# Substitutions in a minibinder designed against a DUF3127 domain-containing protein

The target is a DUF3127 domain-containing protein.

Target sequence: MEVIGKVKLIGEVQAFGANGFRKRELVVTTDDQYPQMIMIEFVQDKCDLLNGYAVGQDVKVAINLRGREWISPQGDTKYFNSVQGWRIESLAQSGAQGENLPPVDQFQPASDISNEEPDDLPF

Starting binder sequence: SPHLEAASAEYDRMSIDELENELYDVFLIKSSPEYNSGAEMAFLNKLMDLIFEKLKEKRAAAANQ

In silico complex, binder last:
């Protein structure tokens, strides 16, 4: 399961219990008709996966949906969900190929062209 | 409290991996303070402390290998 979009926010590492638990938040804006700002949590050693990324980058984030039922001591039943990230990779932006030669019909699996957008971000 | 004693017994039976997963779940619940009363948050804080103690014990036992 994957979230694809542009990095909106990269949070600081949060540490709890004398560094017994580490978490880092990532927000990705999806490239949909109705864009979604999806908060993705990276825990423990996965926090370090974000170290090479910046706001405005196009990324593909592998995620797991996590859910928990919790019954409080008072007997109230509650449900909690999160989007947990376990891999992130930069997406190449194509489109601005200013070559003298047109691409051949069998150029790059740029048949994925529908998933590629020209943009100003560095690659 | 009886709820903490029950949790302690359950956590004693968990592996390190299972207890790390439980820690994340307790942290997830705590991250939604609008949905938890002050008493619930206090209980969750005690659960988190308990999990940290159990992990410390289990990791020490594993390191004795």
């Amino acid at each position: 399961m994957e979230v694809i979009g542009k990095v909106k926010l990269i949070g600081e590492v949060q540490a709890f219990g004398a560094n017994g638990f580490r978490k880092r938040e990532l927000v990705v804006t999806t490239d949909d008709q109705y864009p979604q700002m999806i908060m993705i949590e990276f825990v423990q050693d996965k926090c370090d996966l974000l170290n090479g990324y910046a706001v405005g980058q196009d990324v593909k984030v592998a995620i797991n949906l996590r859910g928990r039922e919790w019954i409080s001591p008072q007997g109230d039943t509650k449900y909690f969900n999160s989007v947990q990230g376990w891999r992130i990779e930069s997406l190449a932006q194509s489109g601005a190929q200013g070559e003298n030669l047109p691409p051949v019909d069998q150029f790059q699996p740029a048949s994925d062209i529908s998933n590629e957008e020209p943009d100003d971000l560095p690659f | 409290s009886p709820h903490l004693e029950a949790a302690s017994a359950e956590y004693d039976r968990m592996s390190i991996d299972e207890l790390e997963n439980e820690l994340y779940d307790v942290f997830l619940i705590k991250s939604s303070p609008e949905y938890n009363s002050g008493a619930e948050m206090a209980f969750l804080n005690k659960l988190m402390d308990l999990i940290f103690e159990k992990l410390k014990e289990k990791r020490a036992a594993a390191a004795n290998q």

All structures and binding outcomes described here are computational estimates, and none has been measured.

## 1. N21Q

The predicted binding outlook for N21Q is neutral relative to the starting design, which serves as the template until a candidate improves on it. Binder Asn21, in helix 2, hydrogen bonds to target Arg66 through both backbone and side chain. Gln21 does the same, so the site appears to accept an amide of either length. The template keeps Asn21.

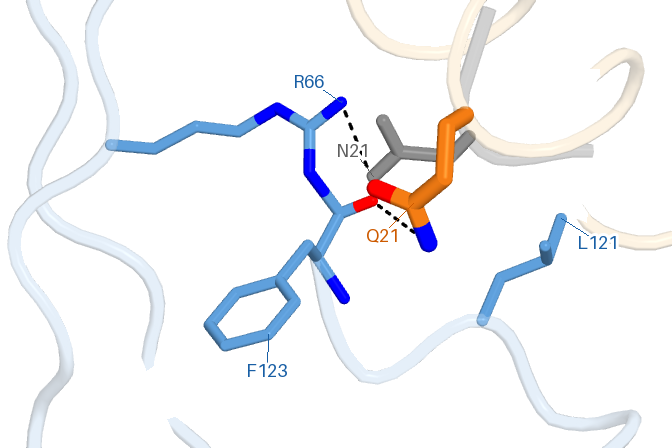
N21Q with target Arg66, Leu121 and Phe123, showing the old side chain in gray, the new one in orange and target residues in blue. Each close-up shows one of several predicted models, with close polar atoms joined by dashes; a bond that most other predictions lack is treated as absent in the text.

## 2. F43Y

When F43Y is applied, binding to the target is expected to persist essentially unchanged. Binder Phe43, in helix 3, rests against target Trp70 and Pro73, as does Tyr43. The aromatic ring probably supplies what matters here, with little contribution from the added hydroxyl. The substitution is not carried forward.

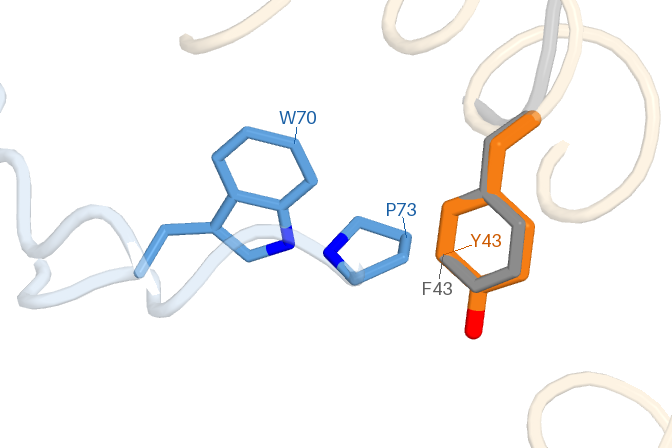
F43Y beside target Trp70 and Pro73.

## 3. L44M

The computed consequence of L44M for complex formation is a loss. Binder Leu44, in helix 3, lies against target Trp70, whereas the Met44 candidate cannot be placed reliably on the target. Both side chains are hydrophobic, which suggests that the branched shape of leucine matters as well. Leu44 stays.

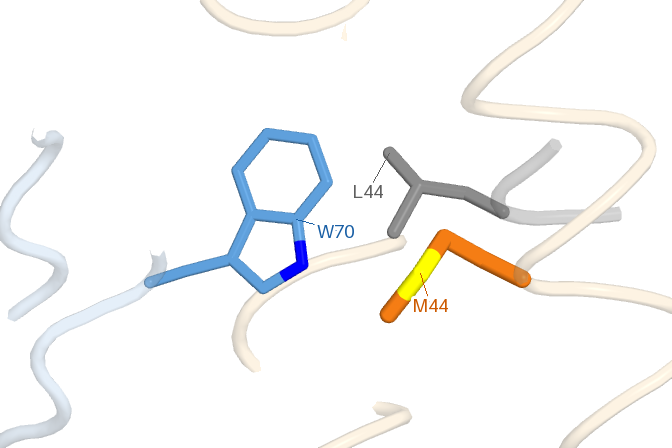
L44M beside target Trp70.

## 4. L28M

What L28M does is boost predicted binding. Binder Leu28, in helix 2, sits on the target strand bearing Phe80, Asn81 and Ser82. Met28 keeps these contacts and also reaches target Arg68, plausibly because a longer, flexible side chain can spread farther across the strands. This candidate becomes the template.

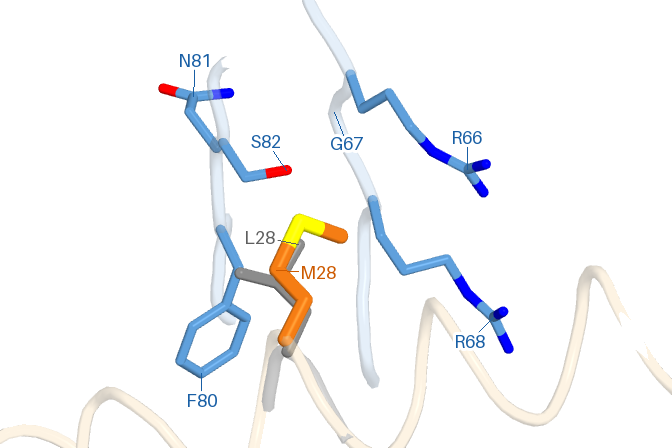
L28M among target Arg66, Gly67, Arg68, Phe80, Asn81 and Ser82.

## 5. H3K

Carrying H3K, the binder is predicted to bind more weakly than the template. Binder His3, in helix 1, touches Pro73 in a target loop. Lys3 does too, but elsewhere binder Phe52 loses contact with target Phe21. That distant change may contribute, since the local contacts do not explain the result. His3 is retained.

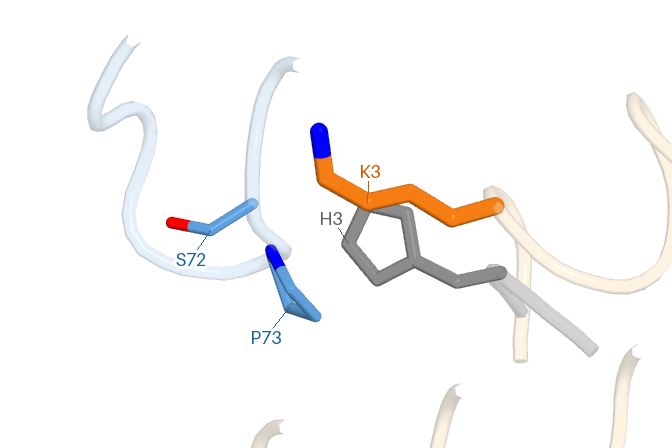
H3K near target Ser72 and Pro73.

## 6. N36P

Where N36P is made, modelled affinity slips. Binder Asn36, in the loop between helices 2 and 3, hydrogen bonds to target Lys78. With Pro36, no dependable bound arrangement emerges. Proline restricts the backbone and lacks an amide hydrogen, so it may disfavor the loop shape that fits the target. The template is unchanged.

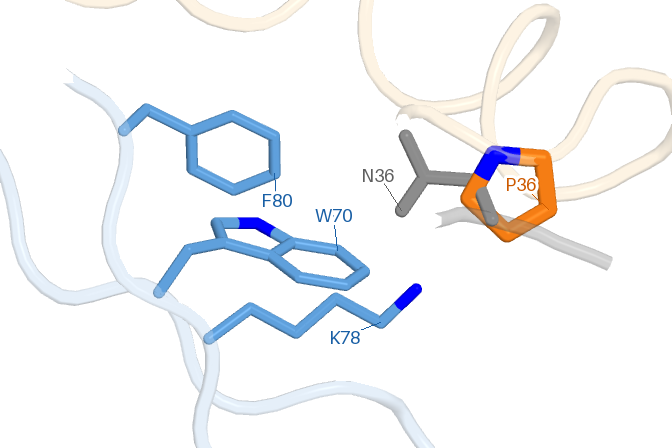
N36P with target Trp70, Lys78 and Phe80.

## 7. L44R

The predicted binding outlook for L44R is strongly negative. Binder Leu44 offers a nonpolar surface to target Trp70, and with Arg44 the position of the binder becomes uncertain. A long, charged side chain presumably matches neither the shape nor the chemistry of this site, consistent with a larger penalty than for methionine. Leu44 is again kept.

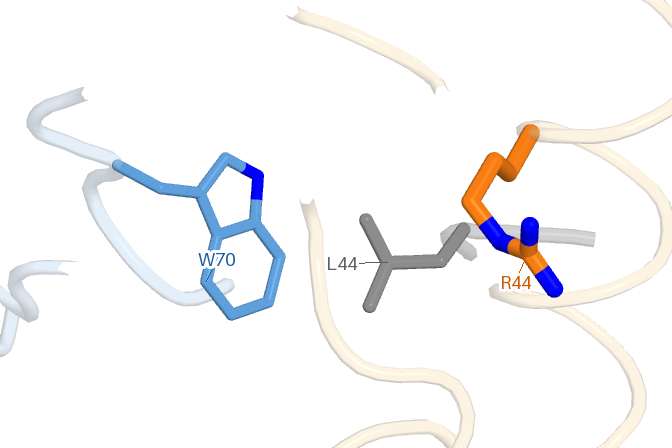
L44R beside target Trp70.

## 8. E22L

When E22L is applied, binding is expected to weaken sharply. Binder Glu22, in helix 2, forms a salt bridge with target Arg68. Leucine cannot make that interaction, and the candidate yields no trustworthy model of the complex. The charge pairing therefore seems important, and Glu22 remains in the template.

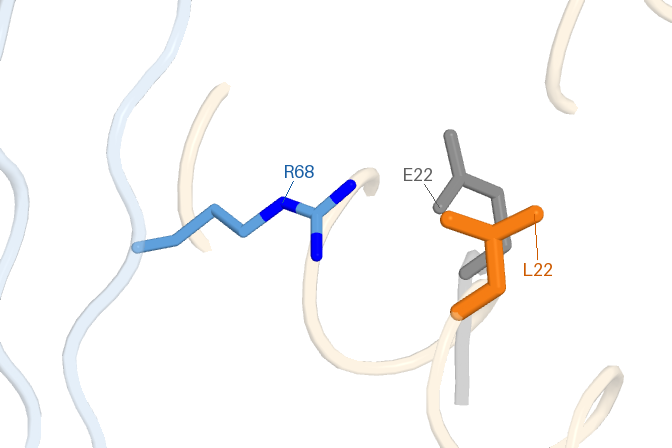
E22L beside target Arg68.

## 9. I29M

The computed consequence of I29M for complex formation is a gain. In helix 2 of the binder, Ile29 and Met29 both lie against target Trp70 and Phe80. The differences appear elsewhere, as binder Asn36 now touches target Phe80 and binder Glu40 settles against target Lys78. An unbranched side chain may let these neighbors sit closer to the target. The candidate, carrying L28M+I29M, becomes the template.

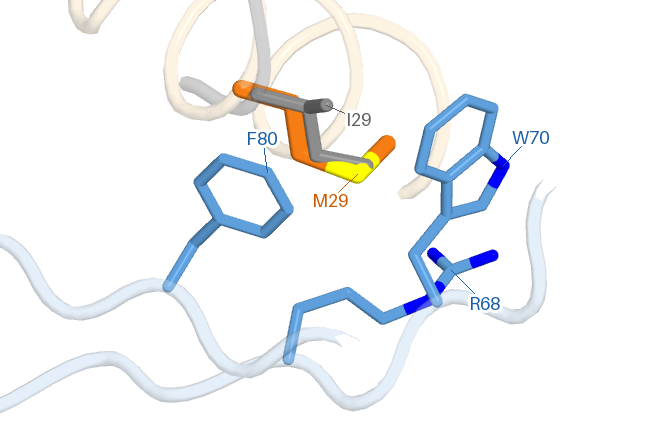
I29M with target Arg68, Trp70 and Phe80.

## 10. M29F

What M29F does is reduce predicted binding. Binder Phe29 keeps the contacts of Met29 with target Trp70 and Phe80 and adds Arg68, while binder Tyr24 gains a hydrogen bond to target Glu41. However, binder Met28 and Ser32 lose the contacts they make in the template with target Arg66 and Phe80, respectively, and binder Ser31 loses a hydrogen bond to target Lys23. The rigid ring may fit at the expense of its neighbors. Met29 stays.

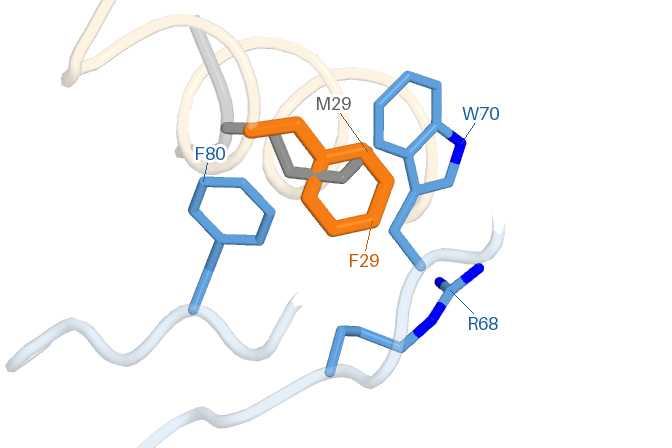
M29F with target Arg68, Trp70 and Phe80.

## 11. Y24L

Carrying Y24L, the binder is predicted to bind about as well as the template. Binder Tyr24, in helix 2, contacts target Phe21, Val43, Arg66 and Gln84 and hydrogen bonds to target Ser82. Leu24 keeps only the packing with Phe21, Val43 and Arg66, which suggests that covering this patch matters more than the hydrogen bond. The template retains Tyr24.

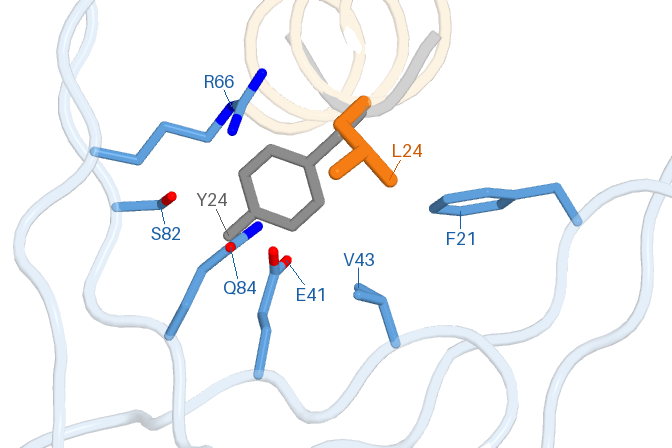
Y24L among target Phe21, Glu41, Val43, Arg66, Ser82 and Gln84.

## 12. N36L

Where N36L is made, modelled affinity climbs substantially. In the template, binder Asn36 hydrogen bonds to target Lys78 and touches target Phe80, whereas Leu36 keeps only the Phe80 contact. Elsewhere, binder Tyr24 gains a hydrogen bond to target Glu41, and binder Met28 parts from target Arg66.

A nonpolar side chain probably suits the Phe80 ring better than an amide does. The hydrogen bond to Lys78 appears dispensable, so its loss alone is unlikely to explain the proline result. The candidate, carrying L28M+I29M+N36L, becomes the template.

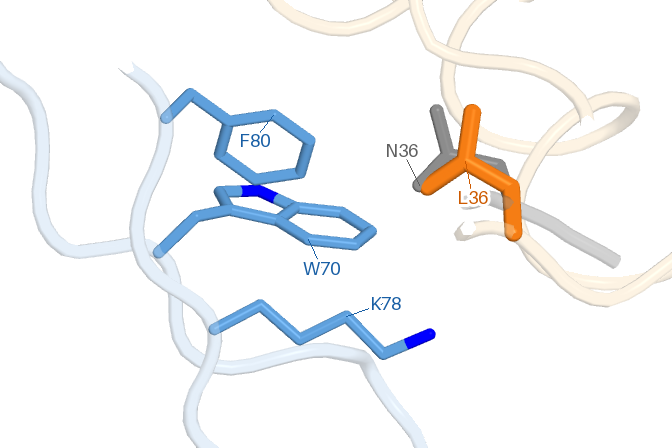
N36L with target Trp70, Lys78 and Phe80.

## 13. M29D

The predicted binding outlook for M29D is strongly negative. Binder Met29 rests on target Trp70 and Phe80, while the Asp29 candidate has no well-defined binding mode. Aspartate is short and costly to remove from water, which likely makes it a poor partner for these aromatic rings. Met29 is retained.

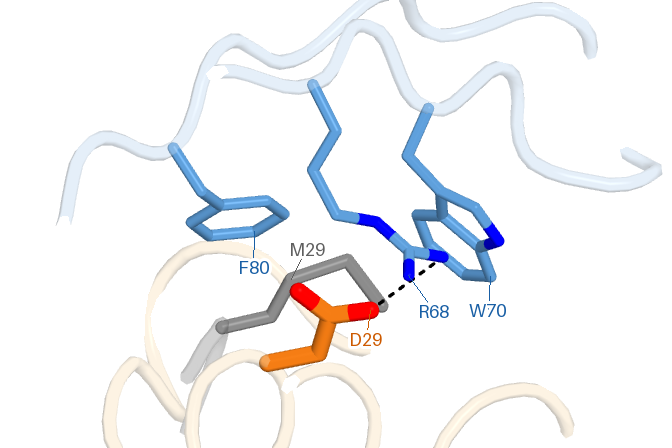
M29D with target Arg68, Trp70 and Phe80.

## 14. F43Y

When F43Y is applied to the current template, binding is expected to stay about the same. Either ring at binder position 43 again meets target Trp70 and Pro73. The substitutions adopted since candidate 2 seem to create no role for the hydroxyl, and Phe43 is kept.

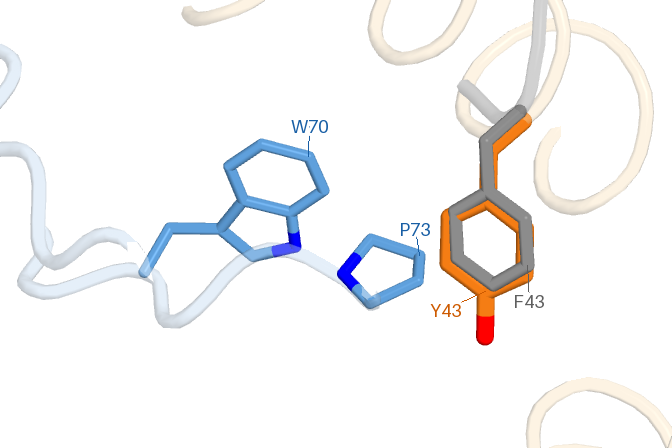
F43Y next to target Trp70 and Pro73.

## 15. F52Y

The computed consequence of F52Y for complex formation is a loss. Binder Phe52, in helix 3, nestles against target Phe16, Gly17, Gly20 and Phe21. Tyr52 exchanges this packing for a hydrogen bond to the backbone of target Phe16, and binder Leu23 loses contact with target Phe21. Glycines let a ring approach the backbone closely, and accommodating the hydroxyl may disrupt that fit. Phe52 stays.

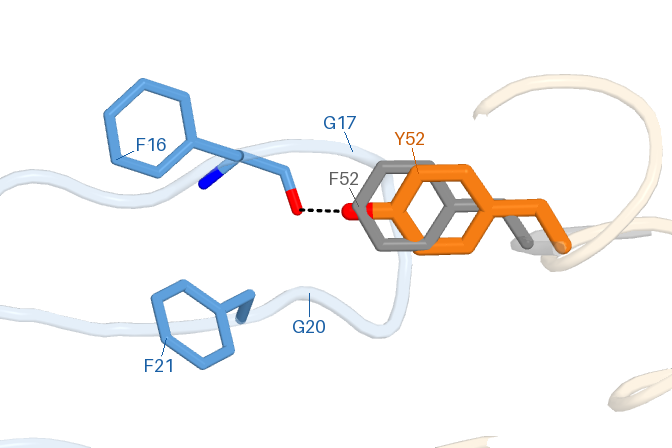
F52Y with target Phe16, Gly17, Gly20 and Phe21.

## 16. H3Y

What H3Y does is leave predicted binding roughly as it was. Binder Tyr3 leans on target Pro73, just as His3 does. Together with the lysine result, this hints that a flat ring suits the proline better than a flexible, charged chain. The template keeps His3.

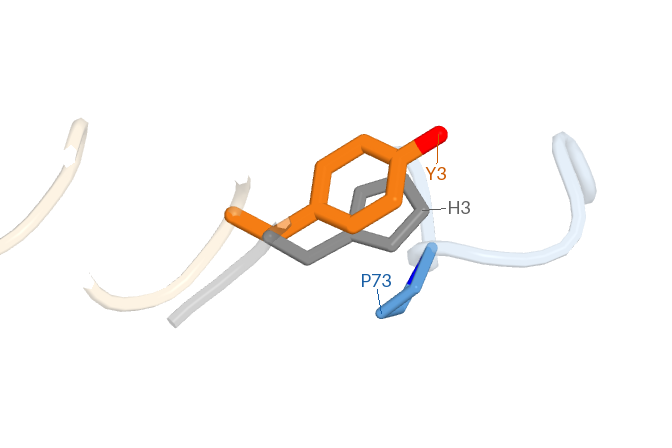
H3Y beside target Pro73.

## Final design and target preferences

The best design overall is candidate 12, carrying L28M+I29M+N36L. It is predicted to bind far better than the starting design, and its interface is modelled with confidence.

Final binder sequence: SPHLEAASAEYDRMSIDELENELYDVFMMKSSPEYLSGAEMAFLNKLMDLIFEKLKEKRAAAANQ

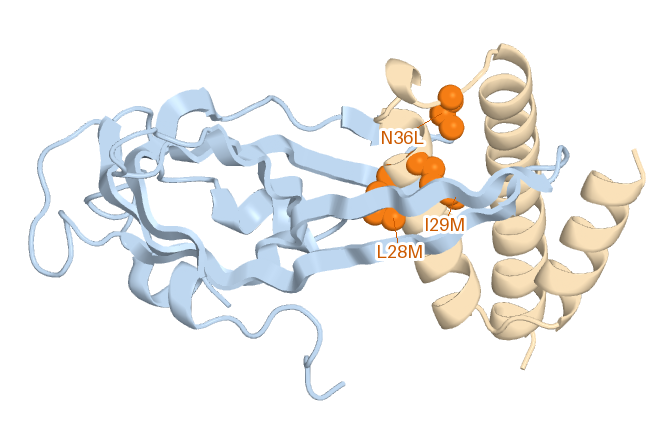
The whole final complex, with the target in pale blue, the binder in pale orange and the side chains that differ from the start as orange spheres.

The predictions favor a binder that covers target Trp70 and Phe80 with well-fitted nonpolar side chains. In the binder, this means methionine at positions 28 and 29, leucine at loop position 36, leucine at position 44, and either phenylalanine or tyrosine at position 43. Around target Phe21, they favor phenylalanine at binder position 52 and accept tyrosine or leucine at position 24.

They also favor negative charge opposite target Arg66 and Arg68, supplied by binder Glu22 and Asp25, although only Glu22 is tested by substitution. Binder position 21 accepts either amide, and position 3 accepts histidine or tyrosine.

The largest predicted penalties come from placing charge at binder positions 29 or 44 and from replacing the acid at position 22 with leucine. Also disfavored are proline at 36, phenylalanine at 29, methionine at 44, lysine at 3 and tyrosine at 52. On the aromatic surfaces of this target, the predictions favor close nonpolar packing over an added hydrogen bond that displaces it.